# An antibody Fv against a Veillonella head decoration protein

The starting design is an antibody Fv that sits on a largely loop-built face of the head decoration protein from Veillonella. All structures and shifts in binding described here come from computation, and none has been checked by experiment.

Target sequence: MAKYFNESELSYKTLLAGTQQPVVTDVVKITPGEYVLGTLLANDGSGNFAPVASADSALGAVLLQDTTADDKKVLVAYTGEFLISGVICSDKKGPSDALVEAAKSVNIYFRKQSNKEVK

Starting design: VH: EVQLLESGGGLVQPGGSLRLSCAASGFPFEVKRMSWVRQAPGKGLEWVSSITAMVGDTYYADSVKGRFTISRDNSKNTLYLQMNSLRAEDTAVYYCARLDGPPSPYYNNSPVWGQGTTVTVSS VL: QAVLTQPASLSASPGASASLTCTLRSGISVGGKYIYWYQQKPGSPPQYLLRYKSDSDKQQGSGVPSRFSGSKDASANAGILLISGLQSEDEADYYCMISHDGARVFGGGTKLTVL

Folding the sequences together gives this model.
Amino acid sequence: MAKYFNESELSYKTLLAGTQQPVVTDVVKITPGEYVLGTLLANDGSGNFAPVASADSALGAVLLQDTTADDKKVLVAYTGEFLISGVICSDKKGPSDALVEAAKSVNIYFRKQSNKEVK
Amino acid sequence: EVQLLESGGGLVQPGGSLRLSCAASGFPFEVKRMSWVRQAPGKGLEWVSSITAMVGDTYYADSVKGRFTISRDNSKNTLYLQMNSLRAEDTAVYYCARLDGPPSPYYNNSPVWGQGTTVTVSS
Amino acid sequence: QAVLTQPASLSASPGASASLTCTLRSGISVGGKYIYWYQQKPGSPPQYLLRYKSDSDKQQGSGVPSRFSGSKDASANAGILLISGLQSEDEADYYCMISHDGARVFGGGTKLTVL
Repeated sequence: MAKYFNESELSYKTLLAGTQQPVVTDVVKITPGEYVLGTLLANDGSGNFAPVASADSALGAVLLQDTTADDKKVLVAYTGEFLISGVICSDKKGPSDALVEAAKSVNIYFRKQSNKEVK
Repeated sequence: EVQLLESGGGLVQPGGSLRLSCAASGFPFEVKRMSWVRQAPGKGLEWVSSITAMVGDTYYADSVKGRFTISRDNSKNTLYLQMNSLRAEDTAVYYCARLDGPPSPYYNNSPVWGQGTTVTVSS
Repeated sequence: QAVLTQPASLSASPGASASLTCTLRSGISVGGKYIYWYQQKPGSPPQYLLRYKSDSDKQQGSGVPSRFSGSKDASANAGILLISGLQSEDEADYYCMISHDGARVFGGGTKLTVL
């Protein structure tokens, strides 16, 4: 399977650290707010997603776009491999070790380096 | 070195059409909400239209609904405004803009404006 | 009924302060809004100055002098741009903007004259 990488972009494509794990995307409802690409999110149990703090114990998605406070539906990834330097929590920190471990149970993996070169 | 460069303005008769383009560089265009704002001679700023990032939802000022269509081509980092059924009151400088968005500890997400392209609708 | 109201003009002396108001229509509270401020000089596109929601959630534009600041007057339902230590180059048009129901809304603009 051919894979595309664009190393010069600061986009959701450069947020991805590789394609060894499938990226499953969806359009979801989000709690109003201004969030950046790579914000870690969890479902609040009612179908809305909201940012998680770095010390939280669970997440469900990675935000694939910036938002403004009046965005109602946004693109997320449920699964995939992401650069840890490109993700952020509600407290403006990266995910804790506990959150990184919890992410594996939902097939979200954080990498220090991109695995961009694929045959 | 974020840049937005508009093109496609010109002189057109009432009822005519124009397509404006905005070439974006220096930022991850596809993840940003983008907007068109116009300014008639001697007047204030008027928001015209916005398109959301990945979802691509569109929003229009009442004055242009049904006549203008905003679109984007993320593979070309280009924003478009198709303007149909042009009227004299559409005469303005049209700005491409990234008007708002969250501050980021990782990226320059500050609002930025292009230099504008002039549309004149005159018989 | 305009969503945002700005006074059309304001004059102040060099070295003084100018307080530019941006009043939201009844039914739209200033408290939860980001108020964006833009400066425009003749013949040029607008430039971003700053945005303000609260003292803990605000941003100064790159290169914008610290004498420009944002605040809110909740009793007047207004955003405020304060320019202290006025200089002749501060003479410009100033616009406020908010997001509202998917739209972006500009005030009518204030022409600041430094006399």

Binder residues carry HC (heavy chain) or LC (light chain), and unmarked residues belong to the target. Numbering is sequential along each chain.

The Fv meets an acidic surface with basic side chains. HC K32 forms a salt bridge with D66, HC R33 with D70 and D71, LC R104 with D70, and LC R51 with E34. HC V31 hydrogen-bonds to D66, backbone to backbone. Around these polar contacts, HC M54 lies against Y12 and L75, HC V55 against V27 and V74, and HC P102 against E34, Y35, V36 and D66.

## HC CDR3 and the target's N-terminal stretch

Trial 1 combines HC Y106R/N109D with LC S99A, and predicted binding is much stronger. The tyrosine at HC 106 rests on I88, whereas the arginine only grazes T14. HC D109 trades a hydrogen bond to D66 for a like charge beside it, and LC 99 stays in light contact with D70. These local changes do not explain the gain, although elsewhere HC E30 now hydrogen-bonds to the Y12 backbone and HC R33 to T68. This variant becomes the baseline for the next trial.

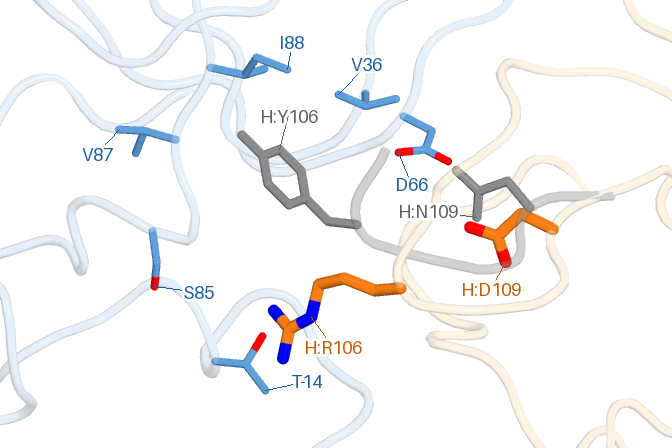
HC Y106R/N109D near T14, D66 and I88, with old side chains in gray, new ones in orange and target residues in blue. These views use one predicted model apiece and draw its polar contacts as dashes; the description keeps to bonds found in a majority of the models.

In trial 2, HC P28W/Y107W is computed to be strongly unfavorable. Both original residues touch L10, and with the tryptophans the Fv cannot be placed reliably. Their bulk may be hard to accommodate together, but there is no dependable geometry to confirm this.

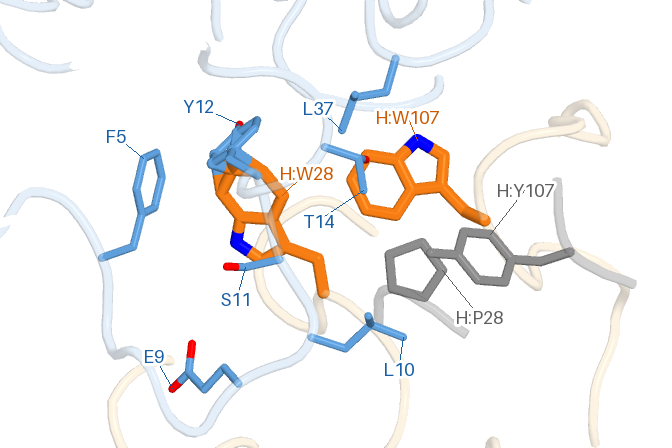
HC P28W/Y107W with target L10, S11 and Y12.

With HC D109N and LC G32S in trial 3, predicted binding is stronger. The restored asparagine lies against E7, which also gains salt bridges from HC K32 and HC R98. LC 32 has no lasting target contact in either form, so removing the negative charge beside D66 is the likelier cause, though it is not isolated. Both substitutions enter the baseline.

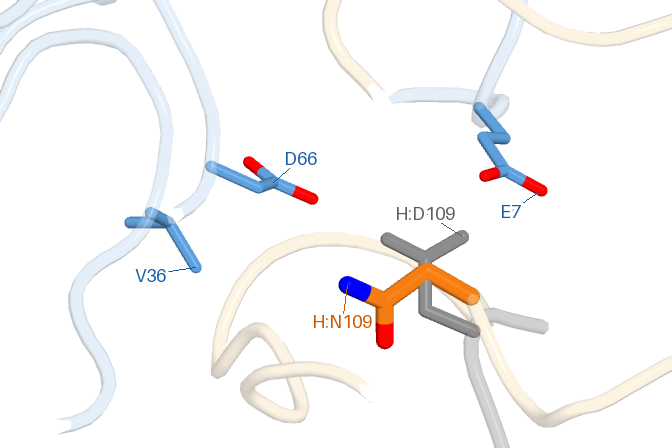
HC D109N with target E7, V36 and D66.

## The HC loops around Q65 and D66

Trial 4 introduces HC V31H/Y107F with LC G102R, giving much weaker predicted binding. HC H31 keeps the backbone bond to D66 and adds hydrogen bonds to the Y12 and L64 backbones. However, HC F107 only brushes L10 and L37, where the tyrosine lies against F5, E7 and L10. LC R102 gives up the glycine's backbone bond to D70 and brings positive charge close to K72. Extra hydrogen bonds at one position evidently do not guarantee an overall gain.

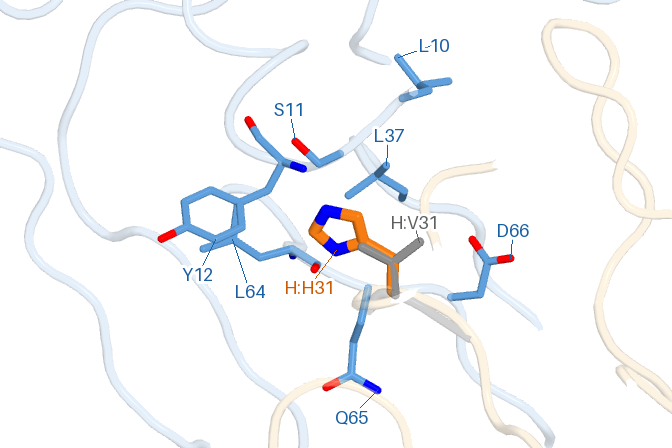
HC V31H among target Y12, L37, L64 and D66.

HC A53G/M54E/P102A/Y107R, in trial 5, is computed to be highly unfavorable. The variant has no trustworthy placement, so only the old contacts offer clues. Plausibly, shrinking HC A53 and HC P102 removes surface against Q65 and V36, while glutamate suits the Y12 and L75 patch less well than methionine.

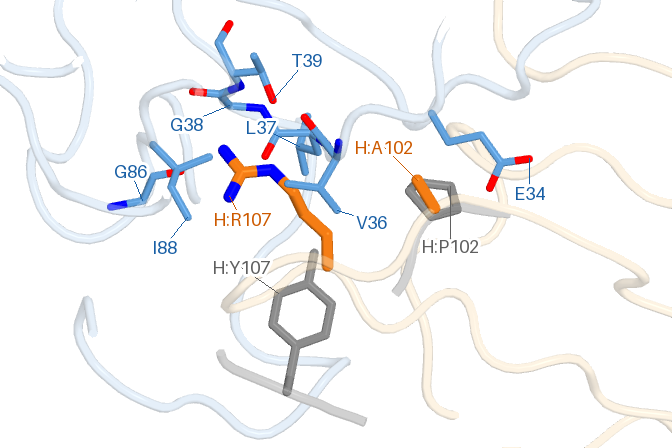
HC P102A/Y107R laid onto the earlier design's pose, near E34, V36 and L37.

Trial 6 makes HC E30W/D100A, and predicted binding is far weaker. HC E30 only skims S11 and Y12, whereas the tryptophan lies against F5, E9 and L10. The alanine removes a like charge near E34, which looks helpful in isolation. Yet the Fv shifts, and HC F27 and HC P28 lose contact with E7, suggesting that the large ring finds room at its neighbours' expense.

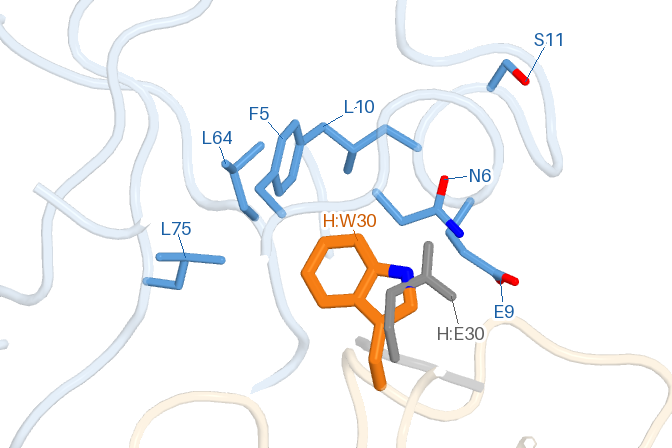
HC E30W beside target F5, E9 and L10.

## The acidic loop at D70 and D71

For HC R33K/Y107F with LC R104Y, trial 7, predicted binding is much weaker. HC K33 retains the charge but loses the salt bridges to D70 and D71, and LC Y104 loses the arginine's hold on T68 and D70. HC F107 keeps only F5 among the tyrosine's partners. Arginine's reach and broad guanidinium group may suit this loop in a way that charge alone cannot match.

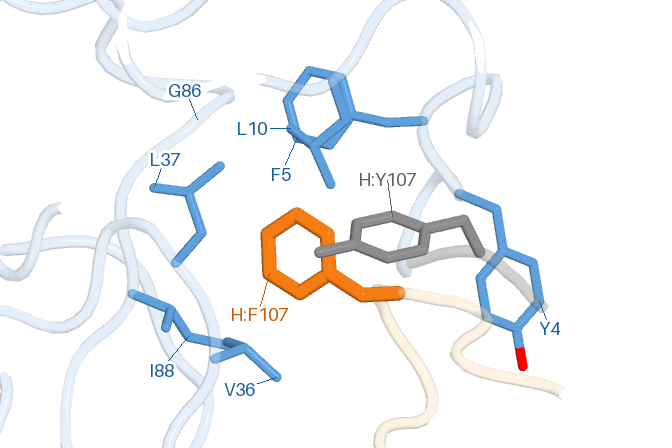
HC Y107F with target F5, L10 and L37.

Trial 8 joins HC R33Q/Y107R/N108D to LC A99S and is computed to be unfavorable. HC Q33 hydrogen-bonds to T68 but cannot replace the salt bridges to D70 and D71. HC R107 keeps contact with L10 and pairs with D66, perhaps compensating in part. HC D108 and LC S99 have little contact with the target.

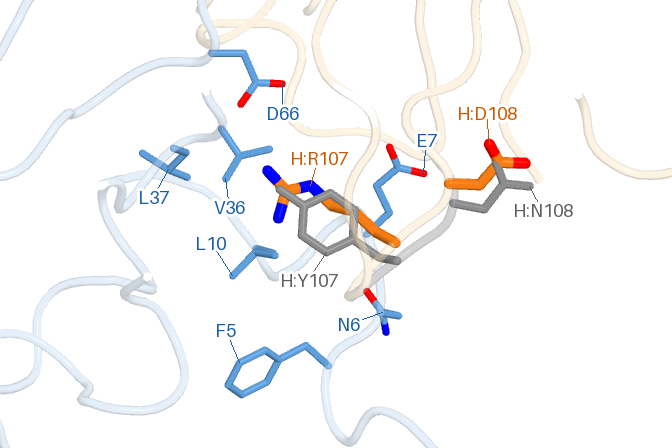
HC Y107R/N108D near target E7, L10 and D66.

## HC CDR3 across V36 and the S85 to I88 segment

After HC F27H/R98K/P102Q/R106S in trial 9, predicted binding is weaker. HC H27 and HC K98 let go of E7, and HC Q102 loses the proline's contacts with Y35 and D66. In the current baseline, HC R106 lies against F5, G86 and I88 and bonds to the backbones of F5, S85 and G86. The short serine retains only the S85 bond. With losses at every substituted position, none can be singled out.

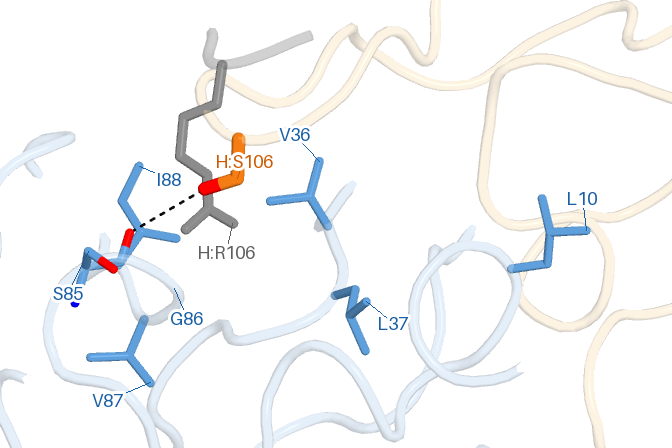
HC R106S beside target S85, G86 and I88.

Trial 10, HC P105I/Y107R with LC A99K/G102Y, is computed to be very unfavorable. In the baseline, HC P105 rests on I88, HC Y107 meets the N-terminal stretch, and both LC positions sit by D70. The variant's placement is too uncertain to show what becomes of these contacts.

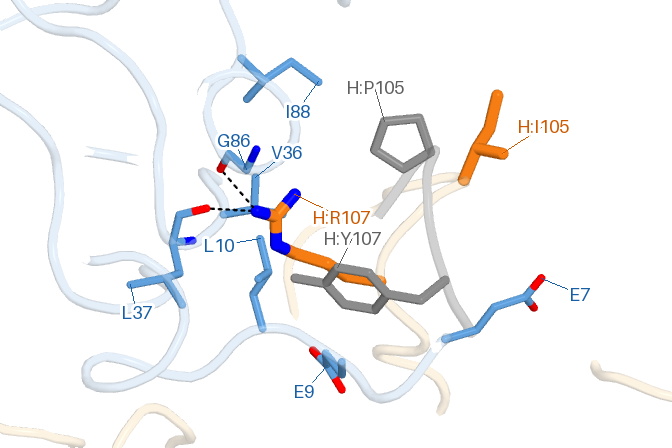
HC P105I/Y107R with target E7, L10 and I88.

HC E30D/P102A and LC Y34K make up trial 11, where predicted binding is weaker. HC D30 gains a hydrogen bond to the Y12 backbone, and LC K34 adds a salt bridge to E34. Against that, HC A102 touches only E34, losing Y35, V36 and D66, and HC CDR1 loses contacts with E7. As in trial 9, the proline's compact, rigid ring may be difficult to replace.

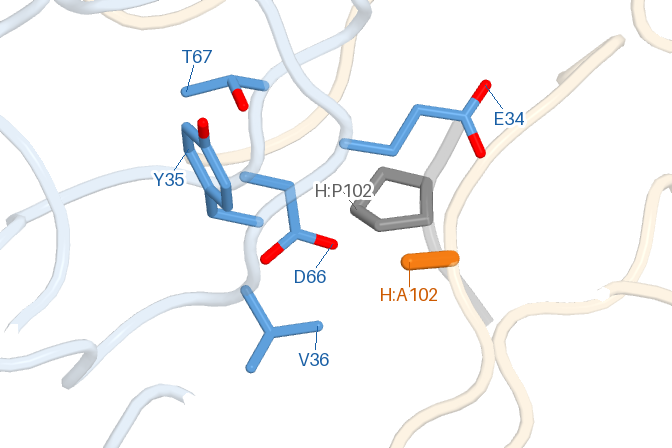
HC P102A against target E34, Y35, V36 and D66.

## HC CDR1, HC CDR2 and the edges of the site

Trial 12 pairs HC V31S with LC G102S, and predicted binding is essentially unchanged. HC S31 loses the valine's contacts with L37 and Q65 but preserves the backbone bond to D66. LC S102 loses the backbone bond to D70. Neither the valine side chain nor that D70 bond therefore appears essential. The baseline stays as it is.

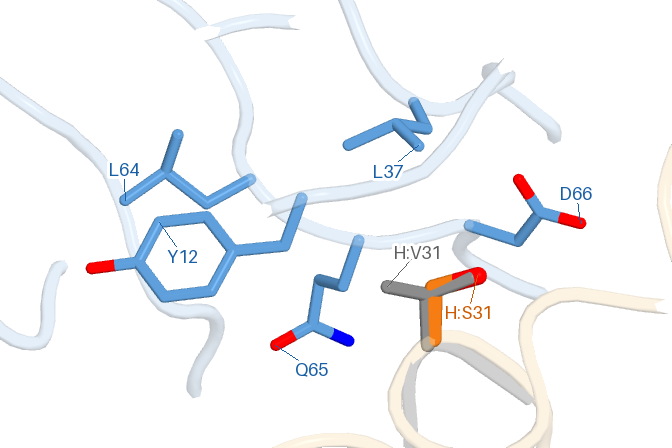
HC V31S with target L37, Q65 and D66.

In trial 13, HC G26A/A53R/R106K makes predicted binding much weaker. HC A26 loses a faint contact with E7 and S8, HC R53 touches Q65 as the alanine does, and HC K106 keeps only the S85 backbone bond. HC V31 also loses its backbone pairing with D66. Either that disruption or the reduced contact at HC 106 could contribute.

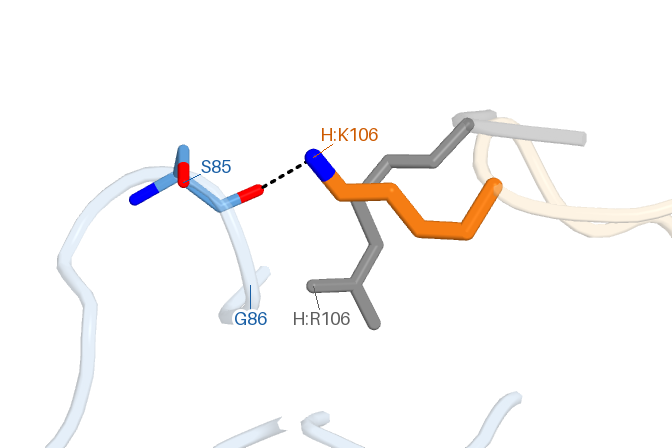
HC R106K near S85 and G86, with the old binder laid onto the new pose.

Trial 14 brings in HC T52D/D100N/Y107F/N109L, a set computed to be strongly unfavorable. No reliable arrangement of the complex emerges, so the cause remains open. HC T52 lies near D71, where an aspartate could be repelled, and leucine removes the polar group at HC 109 beside E7. Any relief from neutralizing HC D100 near E34 is evidently insufficient.

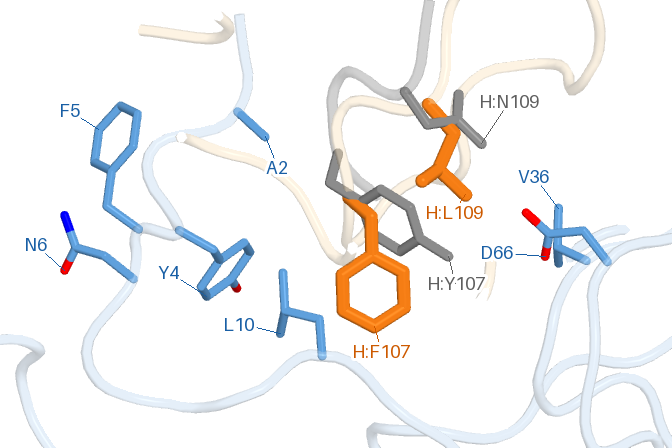
HC Y107F/N109L with target F5, L10 and D66.

With HC V31N/T52V and LC G102E in trial 15, predicted binding is far weaker. HC N31 loses L37 but keeps Q65 and the D66 backbone bond, and HC V52 remains at the fringe of D71. LC E102 preserves the backbone bond to D70 while placing a carboxylate beside D70 and D71. Repulsion is a reasonable inference, since neutral serine is tolerated there.

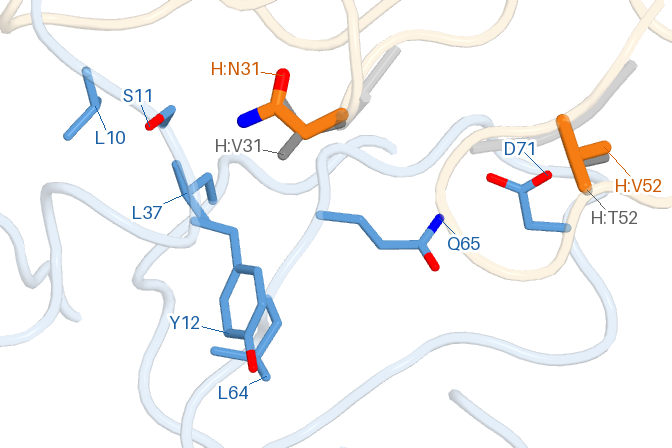
HC V31N/T52V near target L37, Q65 and D71.

Trial 16 makes HC P28T/V55L/P105N/Y107E, and predicted binding is stronger. HC T28 lies against L10 and S11 in place of E7 and S11, while nearby HC E30 gains hydrogen bonds to S11 and the Y12 backbone. HC L55 keeps V27 and K73 but loses V74. HC N105 and HC E107 make no persistent target contact, and the salt bridges to E7 disappear. A better seating of HC CDR1 may outweigh these losses, though no single substitution can take the credit. All four are carried forward.

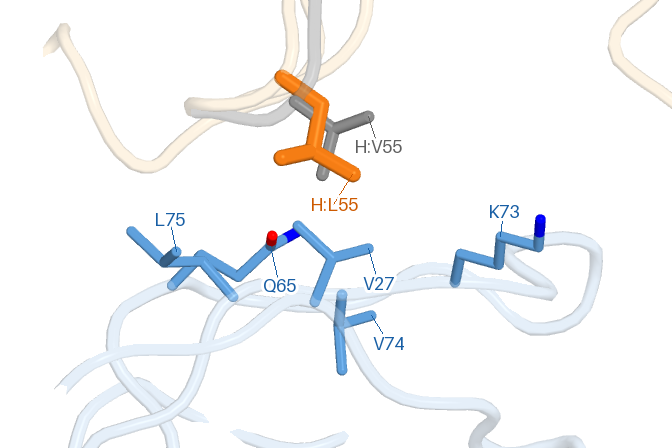
HC V55L beside target V27, K73 and V74.

## The whole interface

The best design comes from trial 16, with predicted binding much stronger than at the start. It carries HC P28T/V55L/P105N/Y106R/Y107E and LC G32S/S99A, with HC 109 back at its original asparagine.

Final design: VH: EVQLLESGGGLVQPGGSLRLSCAASGFTFEVKRMSWVRQAPGKGLEWVSSITAMLGDTYYADSVKGRFTISRDNSKNTLYLQMNSLRAEDTAVYYCARLDGPPSNRENNSPVWGQGTTVTVSS VL: QAVLTQPASLSASPGASASLTCTLRSGISVGSKYIYWYQQKPGSPPQYLLRYKSDSDKQQGSGVPSRFSGSKDASANAGILLISGLQSEDEADYYCMIAHDGARVFGGGTKLTVL

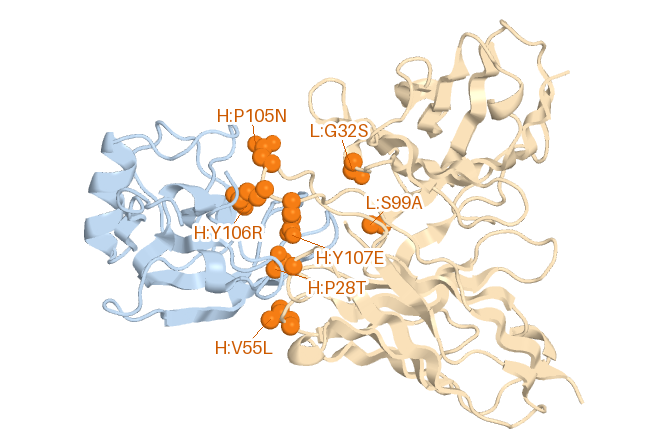
The final complex, with the target in pale blue, the binder in pale orange and side chains that differ from the start as orange spheres.

Because every trial changes several residues, the preferences at individual positions are inferences. The predictions favor basic side chains facing the acidic loops: arginines at HC 33 and LC 104 for the T68 to D71 stretch, HC K32 for D66, and LC R51 for E34. Near D66, they also favor a neutral asparagine at HC 109 and an intact backbone bond from HC 31.

Around this polar core, they favor proline at HC 102 against Y35 and V36, nonpolar side chains at HC 54 and HC 55 against L75 and V27, and arginine at HC 106 reaching the backbone around G86. At the edge, HC T28 and HC E30 suit the stretch from L10 to Y12. Salt bridges to E7 and an aromatic ring at HC 107 appear dispensable, since the best design has neither.

The predictions argue against charged side chains at LC 102, added acids beside D70 and D71, tryptophans at the HC CDR1 edge, and combinations that give up the arginine salt bridges or the central proline for contacts elsewhere.